Biochemist: The target is a DUF5709 domain-containing protein from Halobacteria: MTEYELHEPEYSGTTAEGWDAPQAEDFDTDDLSEIDDRFLLSSSGFPPDDFTDLKLPVVGPDGNLNENALQAAHGGAHSVEAVDDLDDDTEGNVKDLLEELSREEFDADIGG

The starting nanobody, numbered sequentially along its chain, is: QVQLVESGGGLVQPGGSLRLSCAASGRNFGFYSMNWVRQPPGKGLEWVSGISGSGRTTTYADSVEGRFTIIRDNDKKMVYLQMTSLKTEDTAVYYCARTAHLGIPIDYEGQGTQVTVSS

Predicted structure:
């Protein structure tokens, strides 16, 4: 059973620009603790054991919380619903956090 | 893209010691868990030891625990396997490998380094 840890992201600003989930090479560092706060979930804690343990990026390499990333993480093919082996309680907590961030930072309601 | 080059193998008597080295190139070395795997003659790959990206967590196969130590130096982009109390069953080609993820085959690109434990 994979146990995921959820935490709130850290960011320096916000943006509504187009979103592509970052790849490892998009970060100019070798230290996971410098970038793990941009992801909502980890299968090996924070900092993770491996970059690939990080799930649901919502803050880009620019340090901005991305409105389109919140939408992508909430529903669809690459959302919290697609995270393998995630329990229902954690899934619900992720959706609640995404909805809260969307309301607080973008004055938007992604929960419907 | 990561390139991995293993070295330090050789012929050693039972009870002896040997240190394997793995030189990595490429970006984000510290982002990835690293492993030693081995292939005994005529057999499939067998996982030996792993170390997390930061070096904080180490793991070992039961057959080597207490005898082998995995170490990494992220500044030099190196992984080491310090082997002691070597046995004939440790004879294999040893590969340094990046973890492929949760039960997926280990991703390795090196030629490996031969360790032979024999009288």
């Amino acid at each position: 059973m994979t146990e995921y840890e959820l935490h709130e992201p850290e960011y320096s600003g916000t943006t509504a620009e187009g979103w592509d989930a970052p790849q490892a090479e998009d970060f100019d560092t070798d230290d996971l603790s410098e970038i793990d706060d941009r992801f909502l979930l980890s299968s090996s804690g924070f900092p993770p054991d491996d970059f690939t343990d990080l799930k649901l990026p919502v803050v880009g390499p620019d340090g901005n919380l991305n409105e389109n990333a919140l939408q992508a993480a909430h529903g669809g093919a690459h959302s919290v619903e697609a995270v393998d082996d995630l329990d229902d309680d954690t899934e619900g907590n992720v959706k609640d956090l995404l909805e809260e961030l969307s309301r607080e930072e973008f004055d938007a309601d992604i929960g419907g | 893209q990561v390139q991995l080059v293993e070295s330090g193998g050789g012929l050693v008597q039972p009870g002896g010691s040997l240190r394997l080295s793995c030189a990595a190139s490429g970006r984000n070395f510290g982002f990835y868990s690293m492993n030693w795997v081995r292939q005994p003659p005529g057999k499939g790959l067998e996982w030996v030891s792993g170390i997390s990206g930061s070096g904080r967590t180490t793991t070992y196969a039961d057959s080597v625990e207490g005898r082998f130590t995995i170490i990494r130096d992220n500044d030099k982009k190196m992984v080491y396997l310090q082997m002691t109390s070597l046995k004939t069953e440790d004879t294999a080609v040893y590969y340094c490998a990046r973890t492929a993820h949760l039960g997926i085959p280990i991703d390795y690109e090196g030629q490996g380094t031969q360790v032979t434990v024999s009288s």

All structures and outcomes here come from comparing predicted complexes, not from measurements.

The first trial makes Phe29Pro in the binder's CDR1 loop, with Gly53Tyr and Thr57Gln in CDR2. What happens?

Structural biologist: The backbones of Phe29 and Gly53 hydrogen-bond to target Asp30 and Asp49 respectively, and Thr57 grazes Asp49. The variant ranks far worse than its parent, the best design so far, and has no reliable pose. Proline lacks a backbone NH, and tyrosine may crowd the close approach that glycine allows.

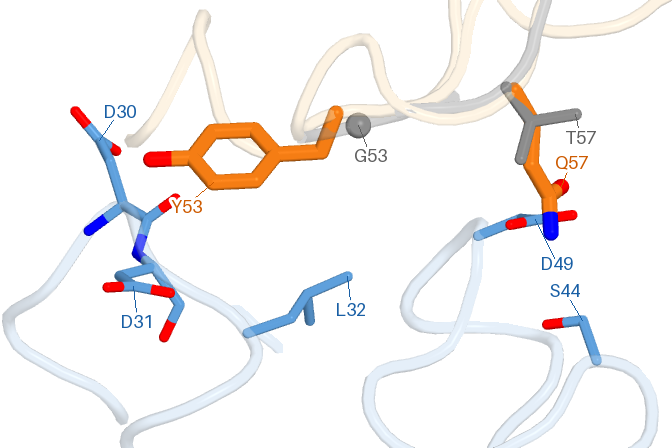
Gly53Tyr and Thr57Gln near target Asp30 and Asp49, with old side chains gray, new ones orange and target residues blue. Here and below, any dashes link polar atoms that lie close in one sampled model; the text goes by what most predictions agree on, which may be fewer bonds.

Biochemist: What about Arg27Asn with Tyr32Met, both in CDR1?

Structural biologist: Arg27 hydrogen-bonds to the target backbone at Glu25 and Phe27, while Tyr32 brushes target Ala24, Asp50 and Phe51. The pair comes out far behind in the prediction, its placement uncertain. Asparagine has neither arginine's reach nor its positive charge, which probably suits this acidic surface.

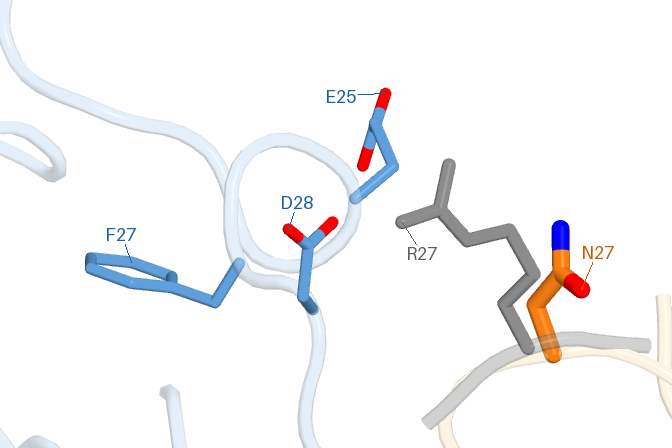
Arg27Asn beside target Glu25, Phe27 and Asp28.

Biochemist: And Gly30Tyr in CDR1 with Ser52Arg in CDR2?

Structural biologist: Gly30 lightly touches target Asp30 and Leu32, and Ser52 rests against target Asp49. This ranks far worse, with no dependable pose. The loop may need glycine's small size at 30, but the two effects aren't separated.

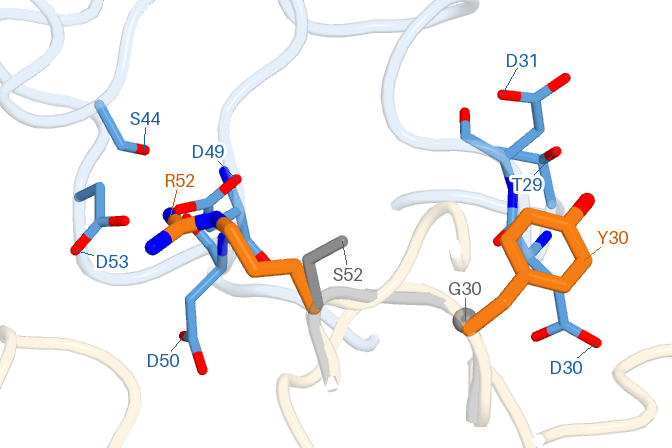
Ser52Arg and Gly30Tyr with target Asp30, Asp49, Asp50 and Asp53.

Biochemist: How does Tyr32Met fare alongside Arg27Ser?

Structural biologist: Arg27's bonds to the target backbone and Tyr32's light contacts are again at stake. The design falls far behind the parent and finds no clear position. Serine may also be too short, although Tyr32Met could account for both results.

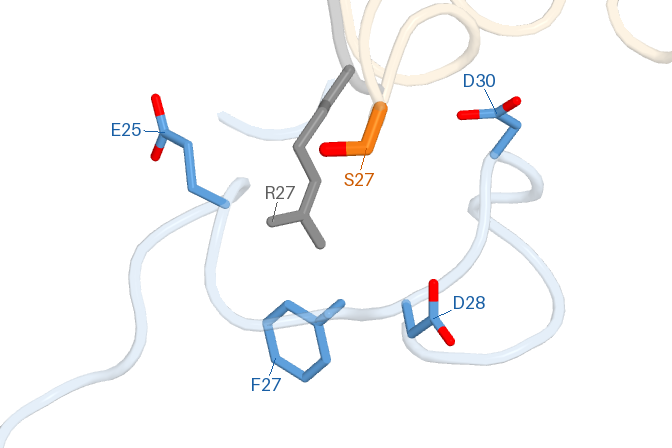
Arg27Ser near target Glu25, Phe27, Asp28 and Asp30.

Biochemist: Next come Asn28Trp, Phe31Tyr and Ser52Asn. What do the old residues do?

Structural biologist: Asn28 lies against target Ala24 and hydrogen-bonds to Phe27, Thr29 and Asp30. Phe31 nestles among target Ala24, Phe27, Thr29, Asp30, Leu32, Ile35 and Phe51, while Ser52 meets Asp49. The variant ranks far worse and cannot be placed reliably. Tryptophan probably disrupts asparagine's bonds, and tyrosine may push a hydroxyl into a largely hydrophobic pocket.

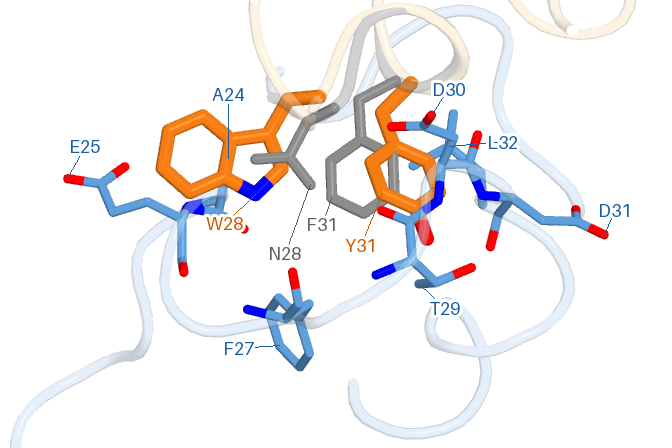
Phe31Tyr and Asn28Trp with target Ala24, Phe27, Thr29 and Leu32.

Biochemist: What do Phe31Thr and Ser33Ala do to CDR1?

Structural biologist: Phe31 fills that pocket, and Ser33 hydrogen-bonds to target Asp49 and Asp50. In the prediction this lands far behind, without a settled pose. Threonine likely underfills the pocket, and alanine lacks the hydroxyl that reaches Asp49's backbone.

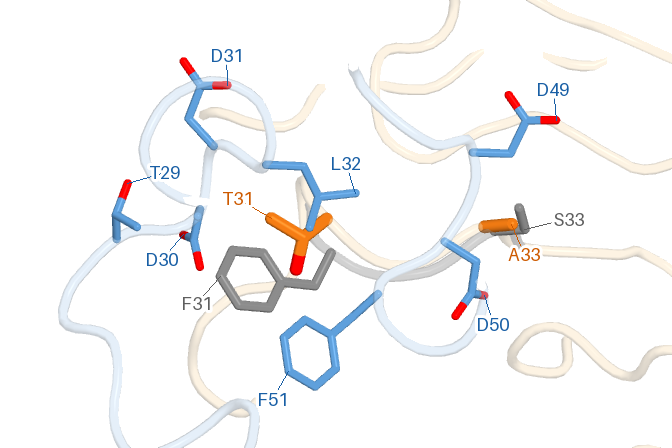
Phe31Thr and Ser33Ala with target Leu32, Asp49, Asp50 and Phe51.

Biochemist: Suppose the mutations are Phe29His, Phe31Val and Ser33Tyr.

Structural biologist: Phe29 holds target Asp30 through its backbone, Phe31 occupies the pocket, and Ser33 bonds to target Asp49 and Asp50. The trio ranks far worse, leaving no trustworthy contacts. Valine is hydrophobic but perhaps too small, and tyrosine may be too bulky for serine's place.

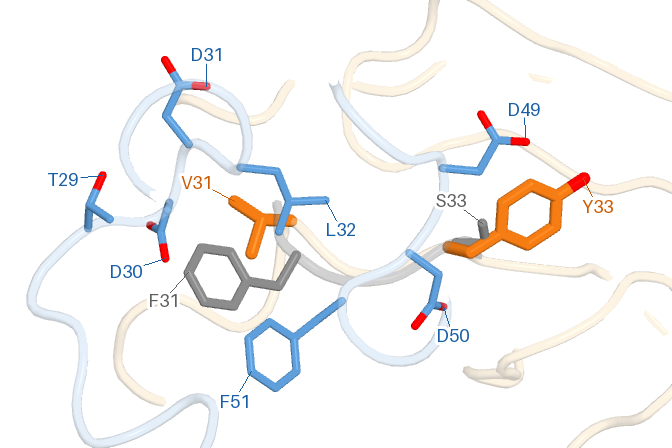
Phe31Val and Ser33Tyr near target Leu32, Asp49, Asp50 and Phe51.

Biochemist: And Asn28His with Phe31Ile?

Structural biologist: Asn28 and Phe31 both engage target Ala24, Phe27, Thr29 and Asp30. Replacing them puts the design far behind, with its pose in doubt. Branched isoleucine may be a poor substitute for a flat ring, or histidine may miss asparagine's bonds.

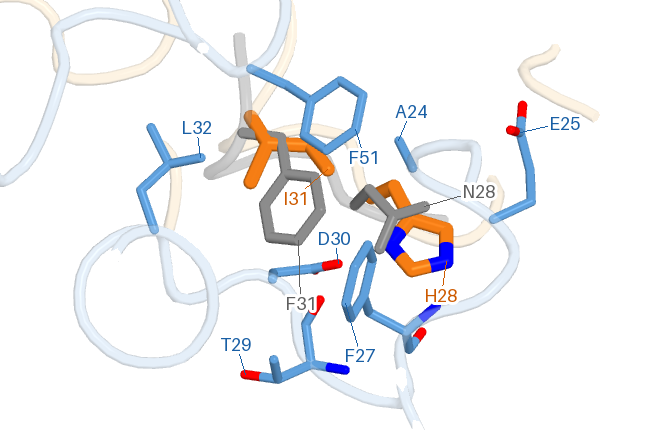
Phe31Ile and Asn28His with target Ala24, Phe27, Thr29 and Phe51.

Biochemist: How about the neighbours Phe31Gln and Tyr32Ile?

Structural biologist: Phe31 sits in the pocket, while Tyr32 only skims target Ala24, Asp50 and Phe51. The ranking is far worse, and no convincing complex emerges. Burying a polar amide among hydrophobic side chains is a plausible cost.

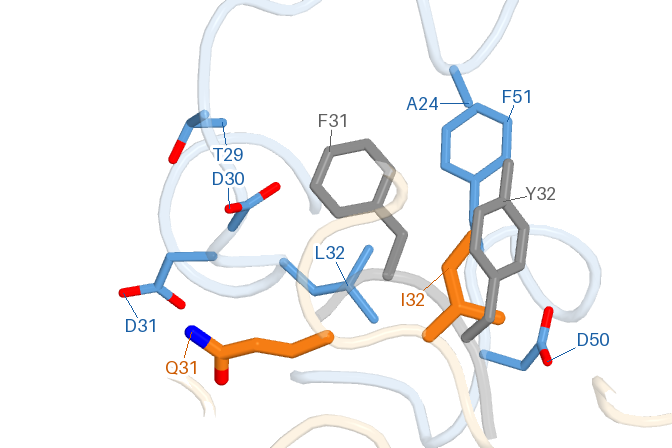
Phe31Gln and Tyr32Ile near target Ala24, Leu32, Asp50 and Phe51.

Biochemist: What follows from Arg27Tyr, Tyr32Gly and Arg56Asp?

Structural biologist: Arg27 bonds to the target backbone, and Tyr32 makes glancing contacts. Arg56, in CDR2, hydrogen-bonds to target Pro47's backbone and forms a salt bridge with Asp49. The variant comes out far behind, with no secure placement. Removing two positive charges and adding a negative one probably suits this acidic target badly.

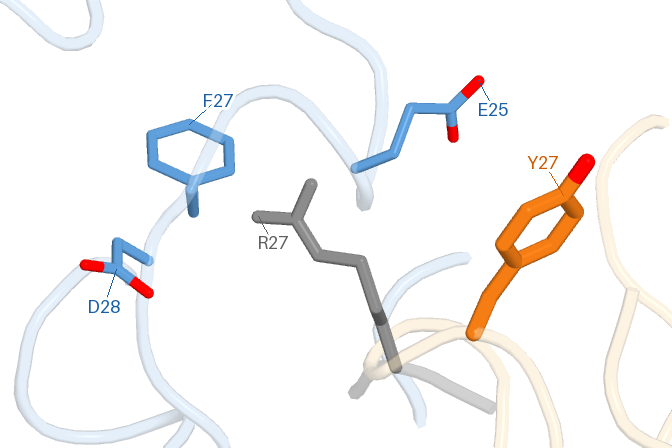
Arg27Tyr beside target Glu25, Phe27 and Asp28.

Biochemist: What if Arg27Asn is paired with Phe31Ile?

Structural biologist: Arg27 reaches target Glu25 and Phe27, and Phe31 fills the adjoining pocket. This too ranks far worse, its pose unresolved. Both replacements may fall short of the old contacts, though neither is tested alone. The starting design remains the parent.

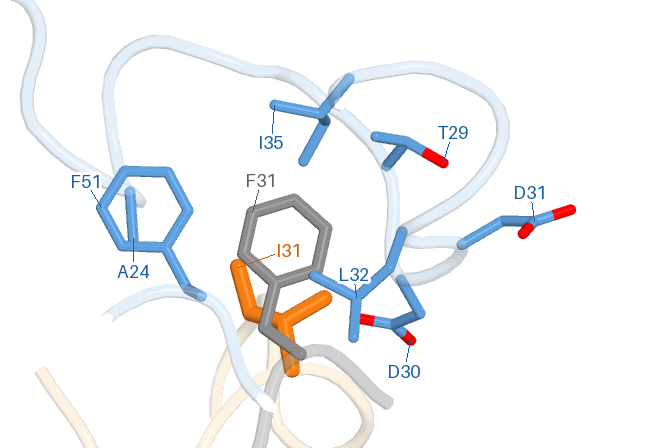
Phe31Ile among target Ala24, Leu32, Ile35 and Phe51.

Biochemist: How about the neighbours Arg56Gly and Thr57Asn?

Structural biologist: Arg56 engages target Pro47 and Asp49, while Thr57 hardly reaches Asp49. The pair comes out ahead in the prediction and becomes the parent. Gly56 makes no lasting contact, but Asn57 hydrogen-bonds to Asp49. That bond may help, though the contacts don't explain why it would outweigh a lost salt bridge.

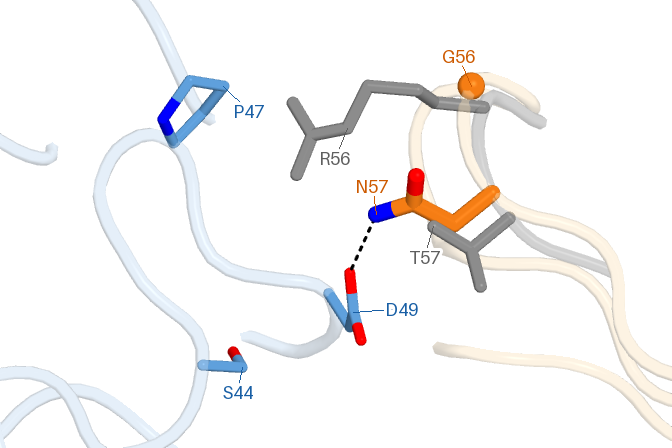
Arg56Gly and Thr57Asn with target Ser44, Pro47 and Asp49.

Biochemist: On that parent, what do Phe31Gly, Gly53Val and Asn57Asp do?

Structural biologist: Phe31 still fills the pocket, and Gly53 and Asn57 both bond to target Asp49. The result ranks far worse and lacks a reliable pose. Glycine would leave the pocket empty, valine may crowd the backbone, and aspartate may repel Asp49.

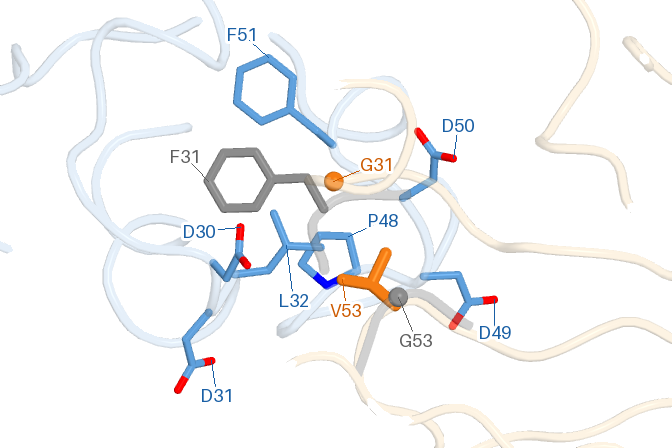
Phe31Gly and Gly53Val near target Leu32, Asp49 and Phe51.

Biochemist: And Gly30Arg with Tyr32Lys?

Structural biologist: Gly30 grazes target Asp30 and Leu32, and Tyr32 brushes target Ala24, Asp49, Asp50 and Phe51. The variant ends up far behind, with no clear docking position. Adding positive charge is apparently not enough, perhaps because these residues shape the loop around the binder's Phe31.

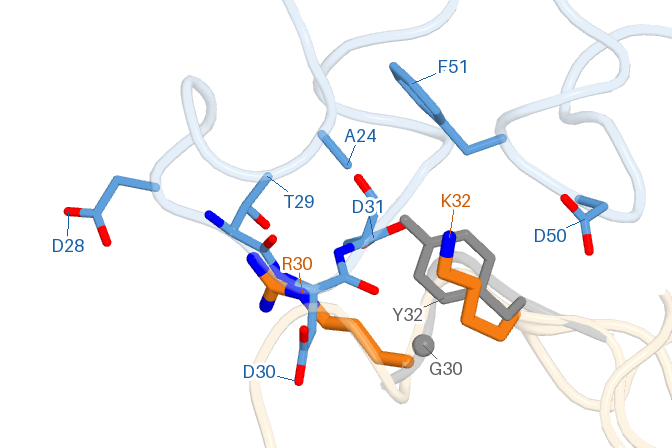
Tyr32Lys and Gly30Arg with target Ala24, Asp30, Asp50 and Phe51.

Biochemist: What about Ser52Arg, Gly56Arg and, in CDR3, His101Gly?

Structural biologist: Ser52 rests on target Asp49, Gly56 has no consistent partner, and His101 skims target Thr52. This ranks better, and all three mutations carry forward. Arg52 lies against Asp49 and forms salt bridges with target Asp50 and Asp53. Restored Arg56 regains Pro47 and Asp49, while Gly101 just brushes Asp50 and Thr52.

Elsewhere, the binder's Arg27 gains a salt bridge to target Asp28. Its Ser33 and Gly53 gain hydrogen bonds to Asp50, with Ser33 releasing Asp49's backbone. Well-placed positive charge likely helps, though no single mutation can take the credit. Since Arg52 is tolerated here, Gly30Tyr looks the likelier problem in their earlier pairing.

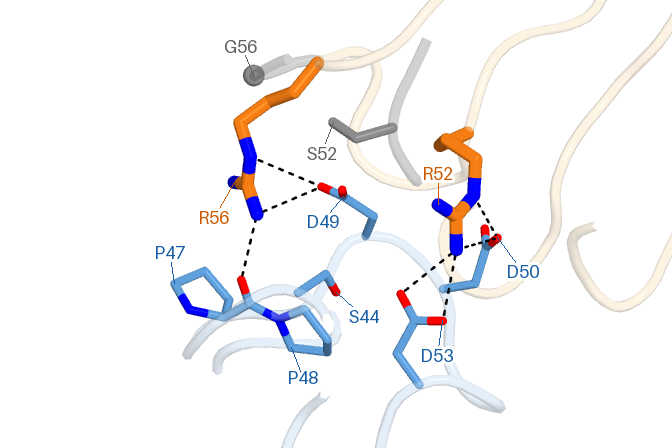
Ser52Arg and Gly56Arg with target Pro47, Asp49, Asp50 and Asp53.

Biochemist: How do Phe29His and Ser33Lys fare?

Structural biologist: Phe29's backbone bonds to target Asp30, and Ser33 holds target Asp50 through both backbone and side chain. The prediction puts the pair far behind, without a credible pose. Lysine may be too long for serine's place despite its charge, or Phe29's ring may support the loop.

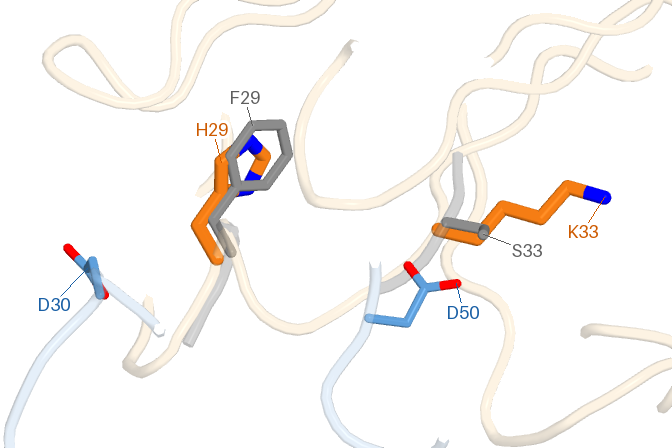
Ser33Lys and Phe29His beside target Asp30 and Asp50.

Biochemist: And Asn57Tyr with Ile104Gly in CDR3?

Structural biologist: Asn57 hydrogen-bonds to target Asp49, and Ile104 scarcely meets target Thr52. The variant ranks better and is kept. Neither new residue holds a steady contact, but the binder's Asn28 gains a backbone-to-backbone hydrogen bond with target Thr29. The loops may settle differently, though the local contacts don't explain the gain.

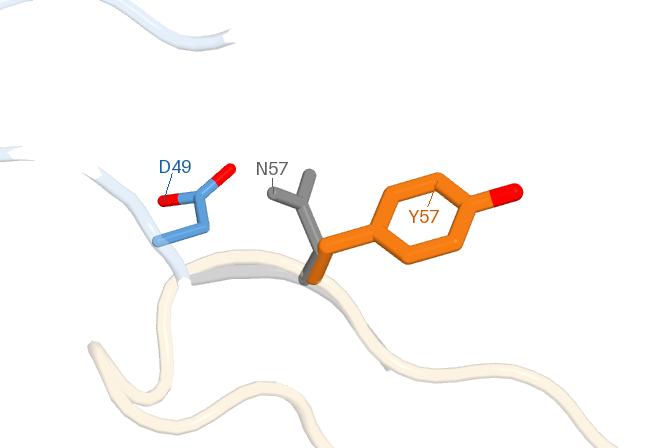
Asn57Tyr near target Asp49.

Biochemist: Which design is best overall?

Structural biologist: That one, which ranks far better than the start and has a confidently predicted interface. It carries Ser52Arg, Thr57Tyr, His101Gly and Ile104Gly: QVQLVESGGGLVQPGGSLRLSCAASGRNFGFYSMNWVRQPPGKGLEWVSGIRGSGRYTTYADSVEGRFTIIRDNDKKMVYLQMTSLKTEDTAVYYCARTAGLGGPIDYEGQGTQVTVSS

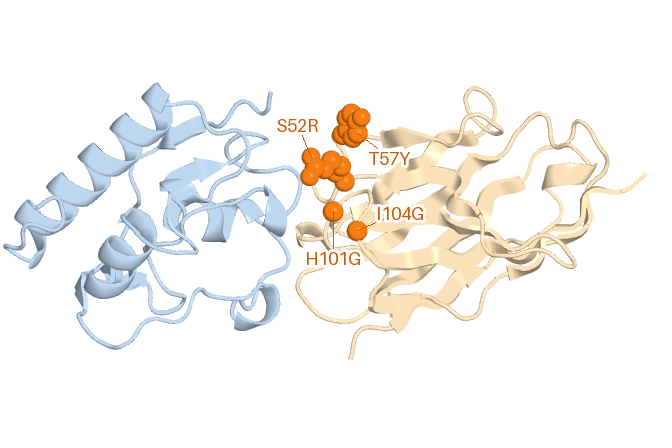
The final complex, with the target pale blue, the binder pale orange and side chains that differ from the start as orange spheres.

Biochemist: So what does this target want from a binder?

Structural biologist: The predictions favor a hydrophobic anchor surrounded by hydrogen bonds and well-placed positive charges. The binder's Phe31 is that anchor, in the pocket lined by target Ala24, Phe27, Leu32, Ile35 and Phe51. Binder arginines at 27, 52 and 56 meet target Asp28, Asp49, Asp50 and Asp53, and framework Lys77 pairs with target Asp30. Small polar side chains at binder positions 28, 33 and 54 supply hydrogen bonds, while glycines at 30 and 53 let the backbones meet. CDR3 makes little contact beyond a bond from Ala100's backbone to target Thr52.

The predictions disfavor designs that replace Phe31 or Arg27, put bulk at 30, 33 or 53, or bring acidic side chains near target Asp49. Designs altering the binder's Asn28, Phe29 or Tyr32 also fall far behind. Because mutations always come in groups, these preferences are inferences, but together they favor keeping CDR1 intact and presenting CDR2 arginines to the target's aspartate cluster.